An isoleucine sits in a surface loop of plastocyanin from Methylobacterium, offering its branched, oily side chain not far from several acidic residues. This protein is our target, and we begin with a helical minibinder of 63 residues.

Here is the target: MPSRNRRLRPLLLVGTMALAGLCAAADSARATLASTTRVVLQKGRHYVPTDLFLRLGDTITLRNEDSSQTHHAFIEADRFSFDAGDQEPGTETRLVLNEPGDFVIQCGIHPKMKLTIHVQ

And here is the starting binder: DDLENMVNFSRRQMIRLIRLLRRGSGLSGSTRRKLKRKLKKYKKKYKKYKKLYKKQQKQKKQQ

Structure prediction before any mutation:
């Protein structure tokens, strides 16, 4: 009697495919929540770009592309601070954004240099 | 002048950190230690940049 064997096999295949589909969907959702890295240039005594929209957990890489100028990126905000130190020409500094809100990255050496970041 | 700005920024950071440590009832021990370490770093930077700035000014007068 093949009926029991065929019923179990179709049910197992359907169950396996549904389980595999759910795992794939979960992996895709998890990947969508993954953080990204954004590059910001420090060039001509400017940040490039001067305005960024970011999500929690994103990383900014600050790259000093001024061949003869030191920079000093910093944030001073109520709940969070960042201080890159002296950024010599050709160096990179990373900042991870773990606080939501609007922040201004300034330069301690060049007071007119400002980058606004919006973290959601 | 970049060097003058470095001196001024270091001094302002020292003053800010001193105020935070003085006013900081409720700071955790770890936060207080981090602020003290940062203050020590900016004291060293201030001394370094001030010396370099004075050397630069002396060289300008000799030219």
């Amino acid at each position: 009697m093949p009926s029991r064997n065929r019923r179990l096999r179709p049910l197992l295949l359907v169950g396996t495919m549904a389980l595999a589909g759910l795992c794939a969907a979960a992996d895709s959702a998890r990947a969508t929540l993954a953080s990204t890295t954004r590059v910001v240039l420090q060039k001509g005594r400017h940040y490039v770009p001067t305005d960024l929209f970011l999500r929690l957990g994103d990383t900014i890489t600050l790259r000093n592309e001024d061949s003869s100028q030191t920079h000093h990126a910093f944030i001073e905000a109520d709940r969070f601070s960042f201080d890159a130190g002296d950024q010599e020409p050709g160096t990179e500094t990373r900042l991870v954004l773990n606080e939501p809100g609007d922040f201004v990255i300034q330069c301690g050496i060049h007071p007119k240099m400002k980058l606004t970041i919006h973290v959601q | 002048d970049d060097l003058e700005n470095m001196v001024n920024f270091s001094r302002r950071q020292m003053i800010r950190l001193i105020r935070l440590l003085r006013r900081g009832s409720g700071l955790s021990g770890s936060t207080r230690r981090k602020l003290k370490r940062k203050l020590k770093k900016y004291k060293k930077k201030y001394k370094k940049y001030k010396k370099l700035y004075k050397k630069q000014q002396k060289q300008k007068k000799q030219q």

Nothing here has been measured: the structures and the effects on binding all come from computer prediction.

That isoleucine is Ile109. From the binder's first helix, Asp2, Asn5 and Met6 rest against it, and Asn5 hydrogen-bonds to its backbone. Asp2 also pairs with target Arg45 and hydrogen-bonds to target His110. Farther along, the binder's Phe9 lies against target His72, Phe74 and Gly108, while its Gln13 and Arg16 meet target Glu76. From the second helix, Tyr42 hydrogen-bonds to target His72 and Asp83, and Lys45 and Tyr49 reach target Asp86.

Each variant is made from the best design so far, which I call the reference, and is compared with it.

We start with R16F, in the first helix, and predicted affinity is lower. Arg16 lies along target Glu76 and forms a salt bridge with it. Phenylalanine offers bulk without charge, so the missing bridge is a plausible cost in this setting, although the variant cannot be placed reliably on the target.

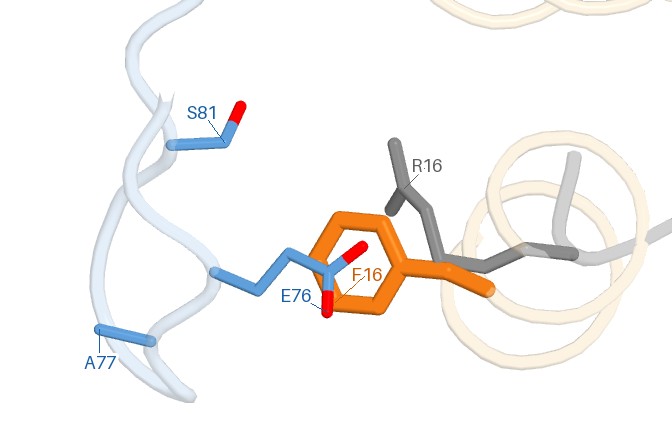
R16F beside target Glu76 and Ser81, with the old side chain in gray, the new one in orange and target residues in blue. Throughout, dashed lines are the polar contacts of just the one model drawn; the text follows the consensus of the predictions, so the two can differ.

Together, N5W, Q13N and Y49R are predicted to diminish binding greatly. The original residues hydrogen-bond to the target's Ile109 backbone, Glu76 and Asp86, respectively. With no trustworthy arrangement for the new complex, we cannot say which change is responsible.

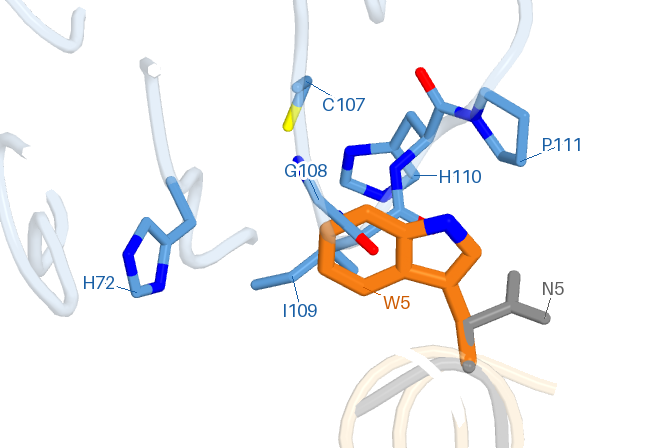
N5W, overlaid on the reference pose, near target Gly108, Ile109 and His110.

With F9L, R16M and K45R, computed binding goes down sharply. The binder gives up the ring that lies on target His72 and Phe74 and the charge facing Glu76, while the positive group facing Asp86 changes shape. Any of these could matter, and the new contacts are uncertain.

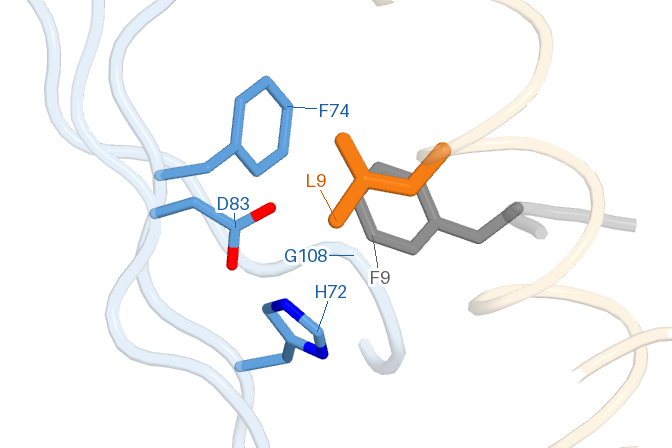
F9L among target His72, Phe74 and Gly108.

Now take N5R alone: predicted affinity is much lower. Asparagine's short amide reaches the backbone of target Ile109, whereas the arginine variant has no well-defined position. I infer that a long, charged side chain fits poorly so close to the loop.

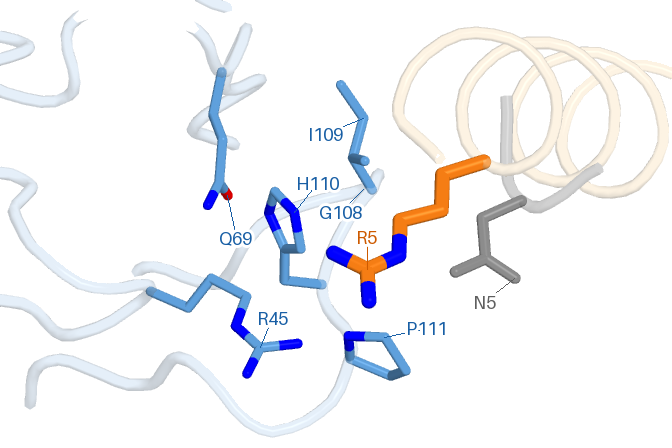
N5R beside target Gly108, Ile109, His110 and Pro111.

The combination of M6K, R16F and S30A is predicted to diminish binding. It puts a charge where Met6 touches target Thr70 and Ile109, and again removes the bridge to Glu76. Ser30, in the second helix, has no regular partner on the target. The complex is too uncertain to separate these effects.

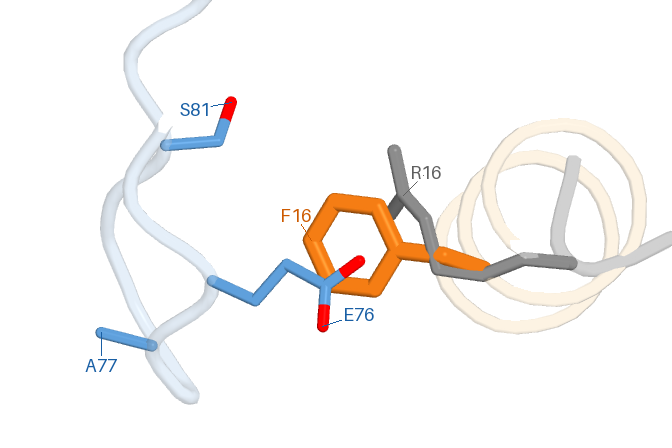
R16F with target Glu76, Ala77 and Ser81.

Next come N8K, S25A and Y49R, and computed binding goes up. Binder position 8, in the first helix, and position 25, in the loop, make no lasting target contact before or after. At position 49, a hydrogen bond to target Asp86 becomes a salt bridge. Giving that carboxylate a positive partner is the likeliest explanation, though the change is not tested alone. Elsewhere, binder Met6 slips off target Thr70. This variant becomes the reference, with all three changes.

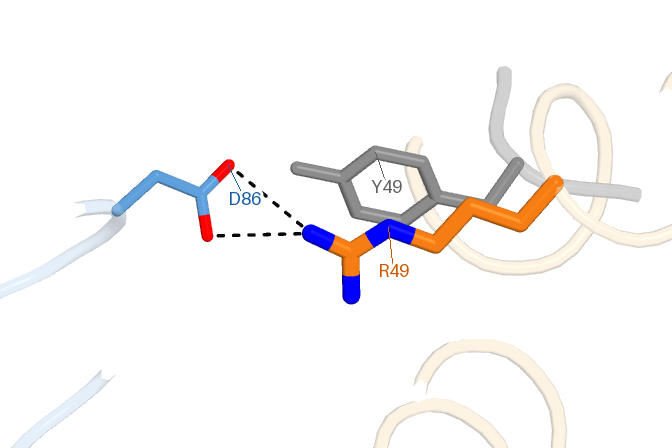
Y49R facing target Asp86.

For M6L with K45H, predicted affinity is far lower. In the reference, Met6 leans on target Ile109 and Lys45 pairs with target Asp86. Leucine is branched, and histidine is shorter than lysine and mostly neutral, so either packing or charge pairing could suffer. No dependable structure emerges to tell us which.

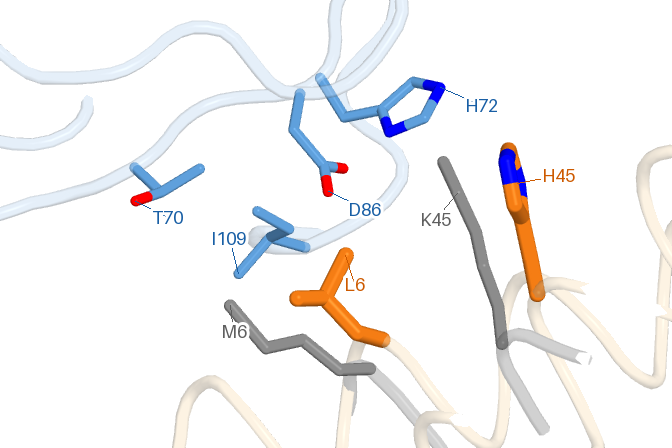
M6L and K45H with target Thr70, His72, Asp86 and Ile109.

D2M, K38R and K45R send computed binding steeply down. The two changes in the second helix keep their charges, where Lys38 grazes target Asp83 and Lys45 meets Asp86. Methionine, however, cannot reproduce Asp2's salt bridge to the target's Arg45. That makes D2M a natural suspect, but the changes come together and the binder's placement is unresolved.

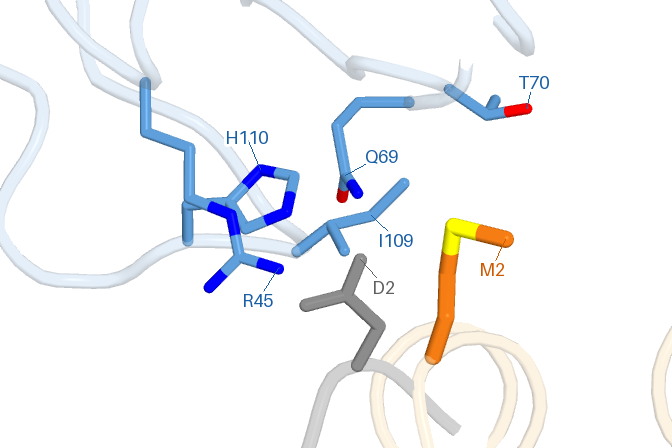
D2M near target Arg45, Ile109 and His110.

On its own, R49F is predicted to diminish binding substantially. Arg49 forms a salt bridge with target Asp86, and phenylalanine can offer that acid neither a charge nor a hydrogen bond. Although the new geometry is unclear, this suggests that Asp86 needs a polar partner here.

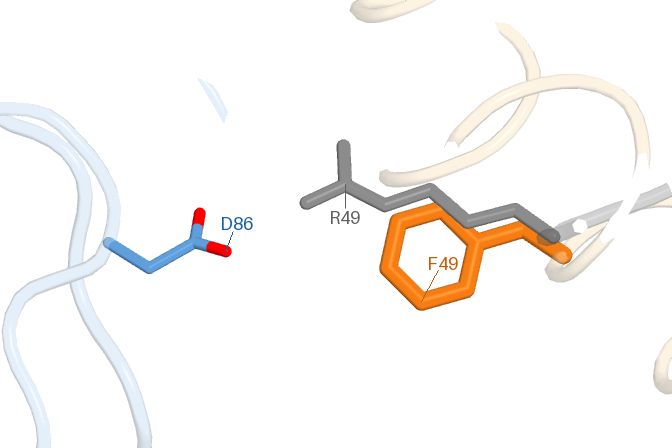
R49F beside target Asp86.

When M6R is paired with R49Y, predicted affinity is lower. Arg6 still rests on target Ile109, presumably through its hydrocarbon stem, while position 49 returns from a salt bridge to a hydrogen bond with target Asp86. This fits a preference for arginine at 49, though the new charge at 6 may contribute.

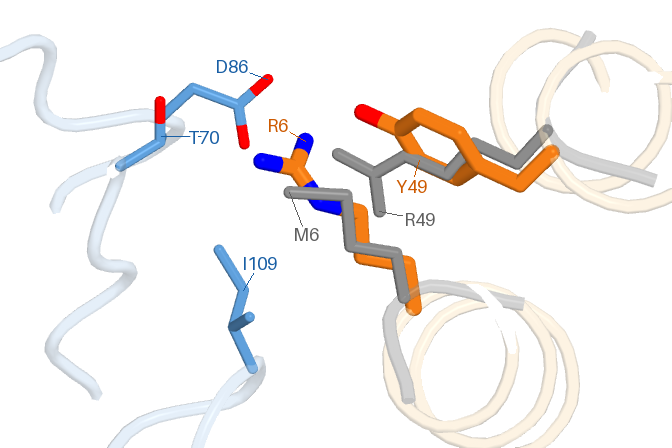
M6R and R49Y with target Thr70, Ile109 and Asp86.

What about F9Y? Computed binding goes down a long way. Phe9 nestles against target His72, Phe74 and Gly108, and with just an added hydroxyl the binder no longer settles convincingly. Perhaps that spot lacks the room, or the hydrogen-bonding partner, that a hydroxyl needs.

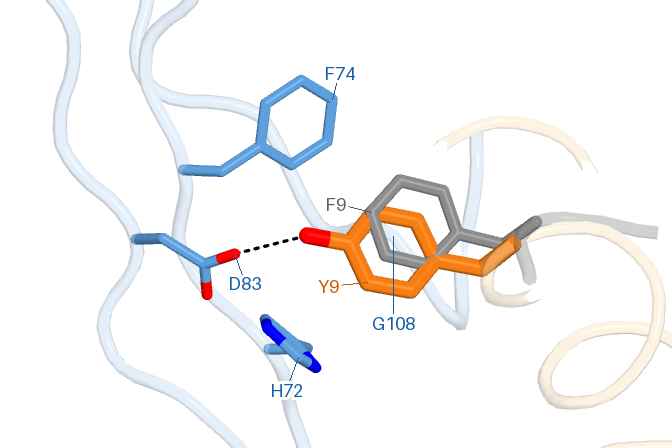
F9Y among target His72, Phe74, Asp83 and Gly108.

R12H and R16F, both in the first helix, are together predicted to boost binding. Arg12 has no consistent target contact, but His12 hydrogen-bonds to Glu76, on a target strand. Phe16 keeps the packing against Glu76 without the salt bridge, and binder Gln13 loses its hydrogen bond to that glutamate. Recall that R16F alone lowers predicted affinity in the starting design. One reading is that the ring becomes acceptable once histidine supplies a polar partner for the acid, though the rest of the binder also differs. Both changes join the reference.

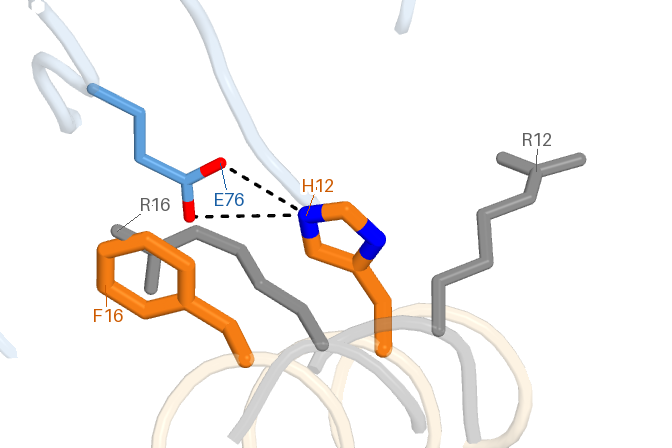
R12H and R16F around target Glu76.

With N5Q and R49Y, predicted affinity is much lower. Glutamine extends the amide that meets the backbone of target Ile109 by one carbon, and tyrosine removes a charge facing Asp86. Both could hurt, and the model offers no firm picture of either.

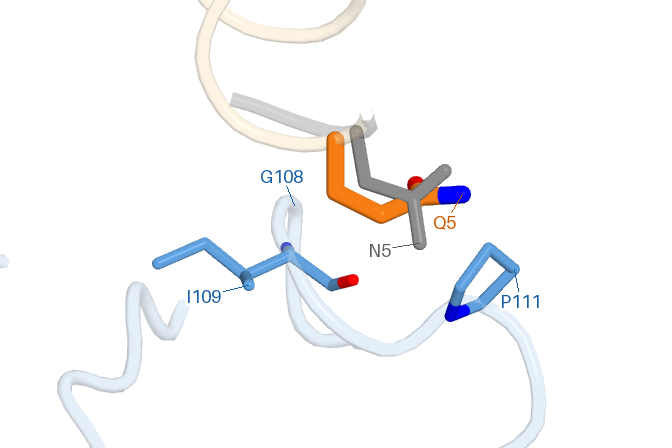
N5Q, overlaid on the reference pose, near target Gly108, Ile109 and Pro111.

After N5D alone, computed binding goes down markedly. Aspartate is about the size of asparagine, but its charged side chain cannot donate a hydrogen bond. The variant's contacts are unreliable, yet the result suggests that Asn5 serves as a donor to the backbone of target Ile109.

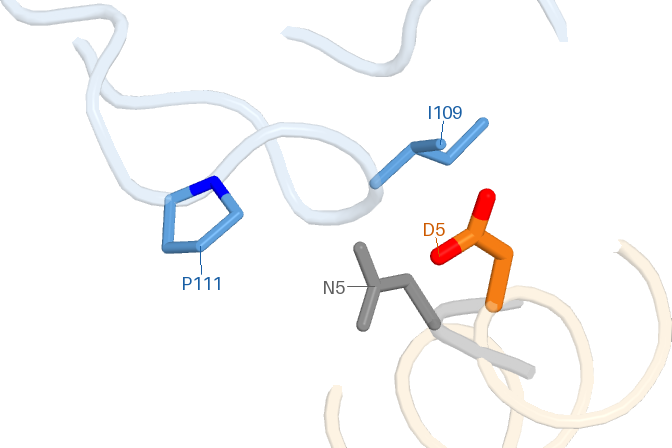
N5D beside target Ile109 and Pro111.

A variant carrying L20K, K38A and R49Y has far lower predicted affinity. Leu20, in the first helix, makes no sustained target contact, and Lys38 only brushes target Asp83. Arg49's bridge to Asp86 is the obvious loss, but without a credible new pose, the contacts may not explain the whole drop.

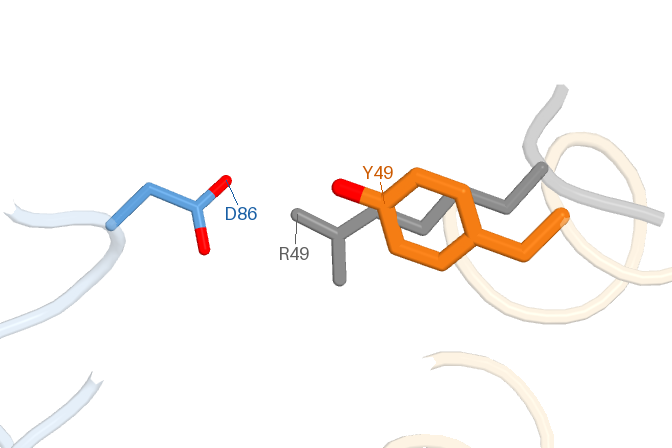
R49Y facing target Asp86.

Combining F9L with F16R is predicted to diminish binding severely. Leu9 still touches target His72 and Gly108 but no longer reaches Phe74. Arg16 merely skims target Glu76 and Ser81, without recovering its original salt bridge. Poorer packing at either position could be responsible. Notice that restoring a residue need not restore its contacts.

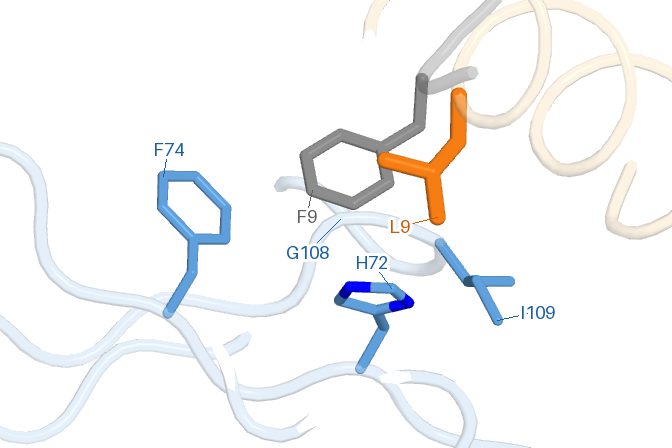
F9L with target His72, Phe74, Gly108 and Ile109.

Computed binding goes down heavily with F9T, Q13N and F16N. All three shorten side chains in the first helix. Gln13 is by now only lightly engaged, but the rings cover target His72, Phe74, Gly108 and Glu76. Lost packing is a reasonable guess, since this variant finds no secure position for us to inspect.

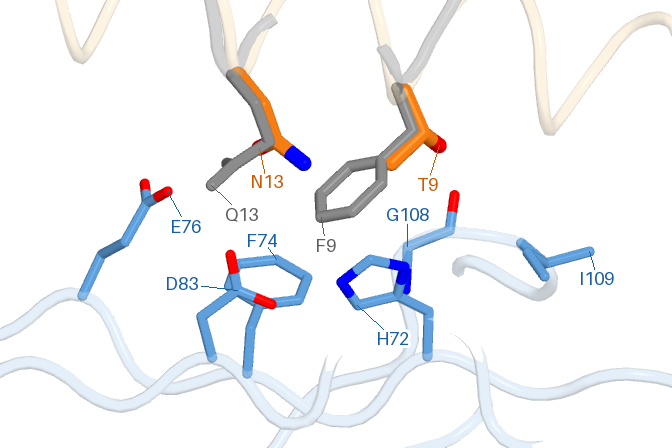
F9T and Q13N, overlaid on the reference pose, near target His72, Phe74, Glu76 and Asp83.

With Q13K, predicted affinity is higher. Gln13 hardly reaches target Glu76 and Asp83, whereas Lys13 forms salt bridges with both of these strand residues. This change stands alone, so it earns the credit, probably because its longer side chain puts a positive charge between the acids. It is carried forward.

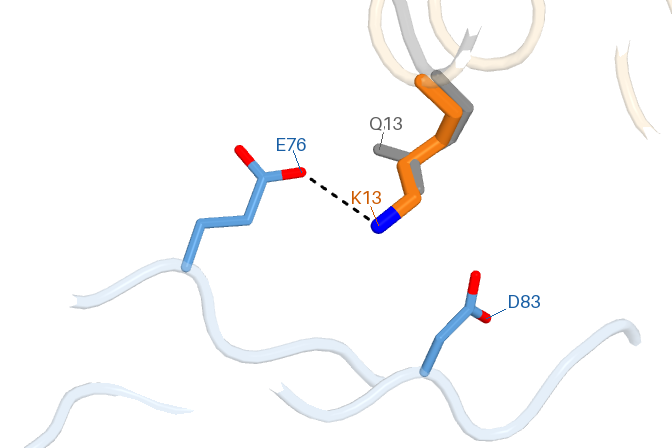
Q13K with target Glu76 and Asp83.

That variant is the best overall. It carries N8K, R12H, Q13K, R16F, S25A and Y49R, its interface is modelled with confidence, and its predicted affinity is much higher than that of the starting binder.

Here is its sequence: DDLENMVKFSRHKMIFLIRLLRRGAGLSGSTRRKLKRKLKKYKKKYKKRKKLYKKQQKQKKQQ

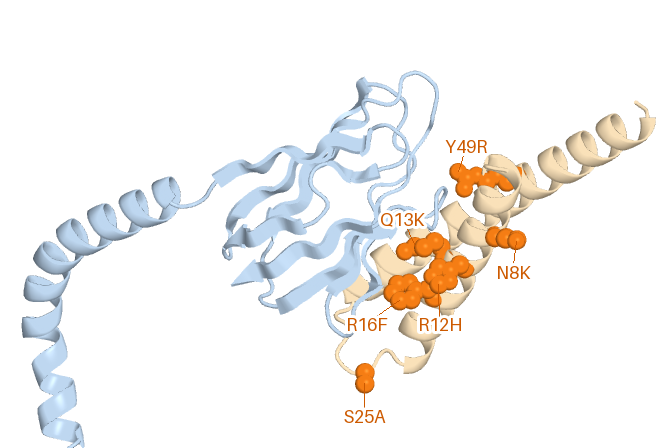
The final complex, with the target in pale blue, the binder in pale orange and side chains that differ from the start as orange spheres.

So what does this target want? Around its Ile109 loop, the predictions favor a close fit. Binder Asn5 supplies a short, neutral amide for the backbone, and Phe9 a plain aromatic ring for target His72, Phe74 and Gly108. Binder Asp2 pairs with target Arg45, and Met6 lies on Ile109 and, in the final model, Thr70 again, although neither position is changed alone.

Across the acidic patch, the predictions favor positive charges and hydrogen-bond donors on the binder: Lys13 between target Glu76 and Asp83, Lys45 and Arg49 at Asp86, and His12 at Glu76, accompanied by Phe16 packing against Glu76 and Ser81. Binder Tyr42 keeps its hydrogen bonds to target His72 and Asp83, but is never varied.

The same predictions argue against arginine or aspartate at binder position 5, a hydroxyl on the ring at 9, a nonpolar ring at 49, and phenylalanine at 16 without the accompanying histidine. Smaller side chains at 9 also look unfavorable, though we see them only alongside other changes.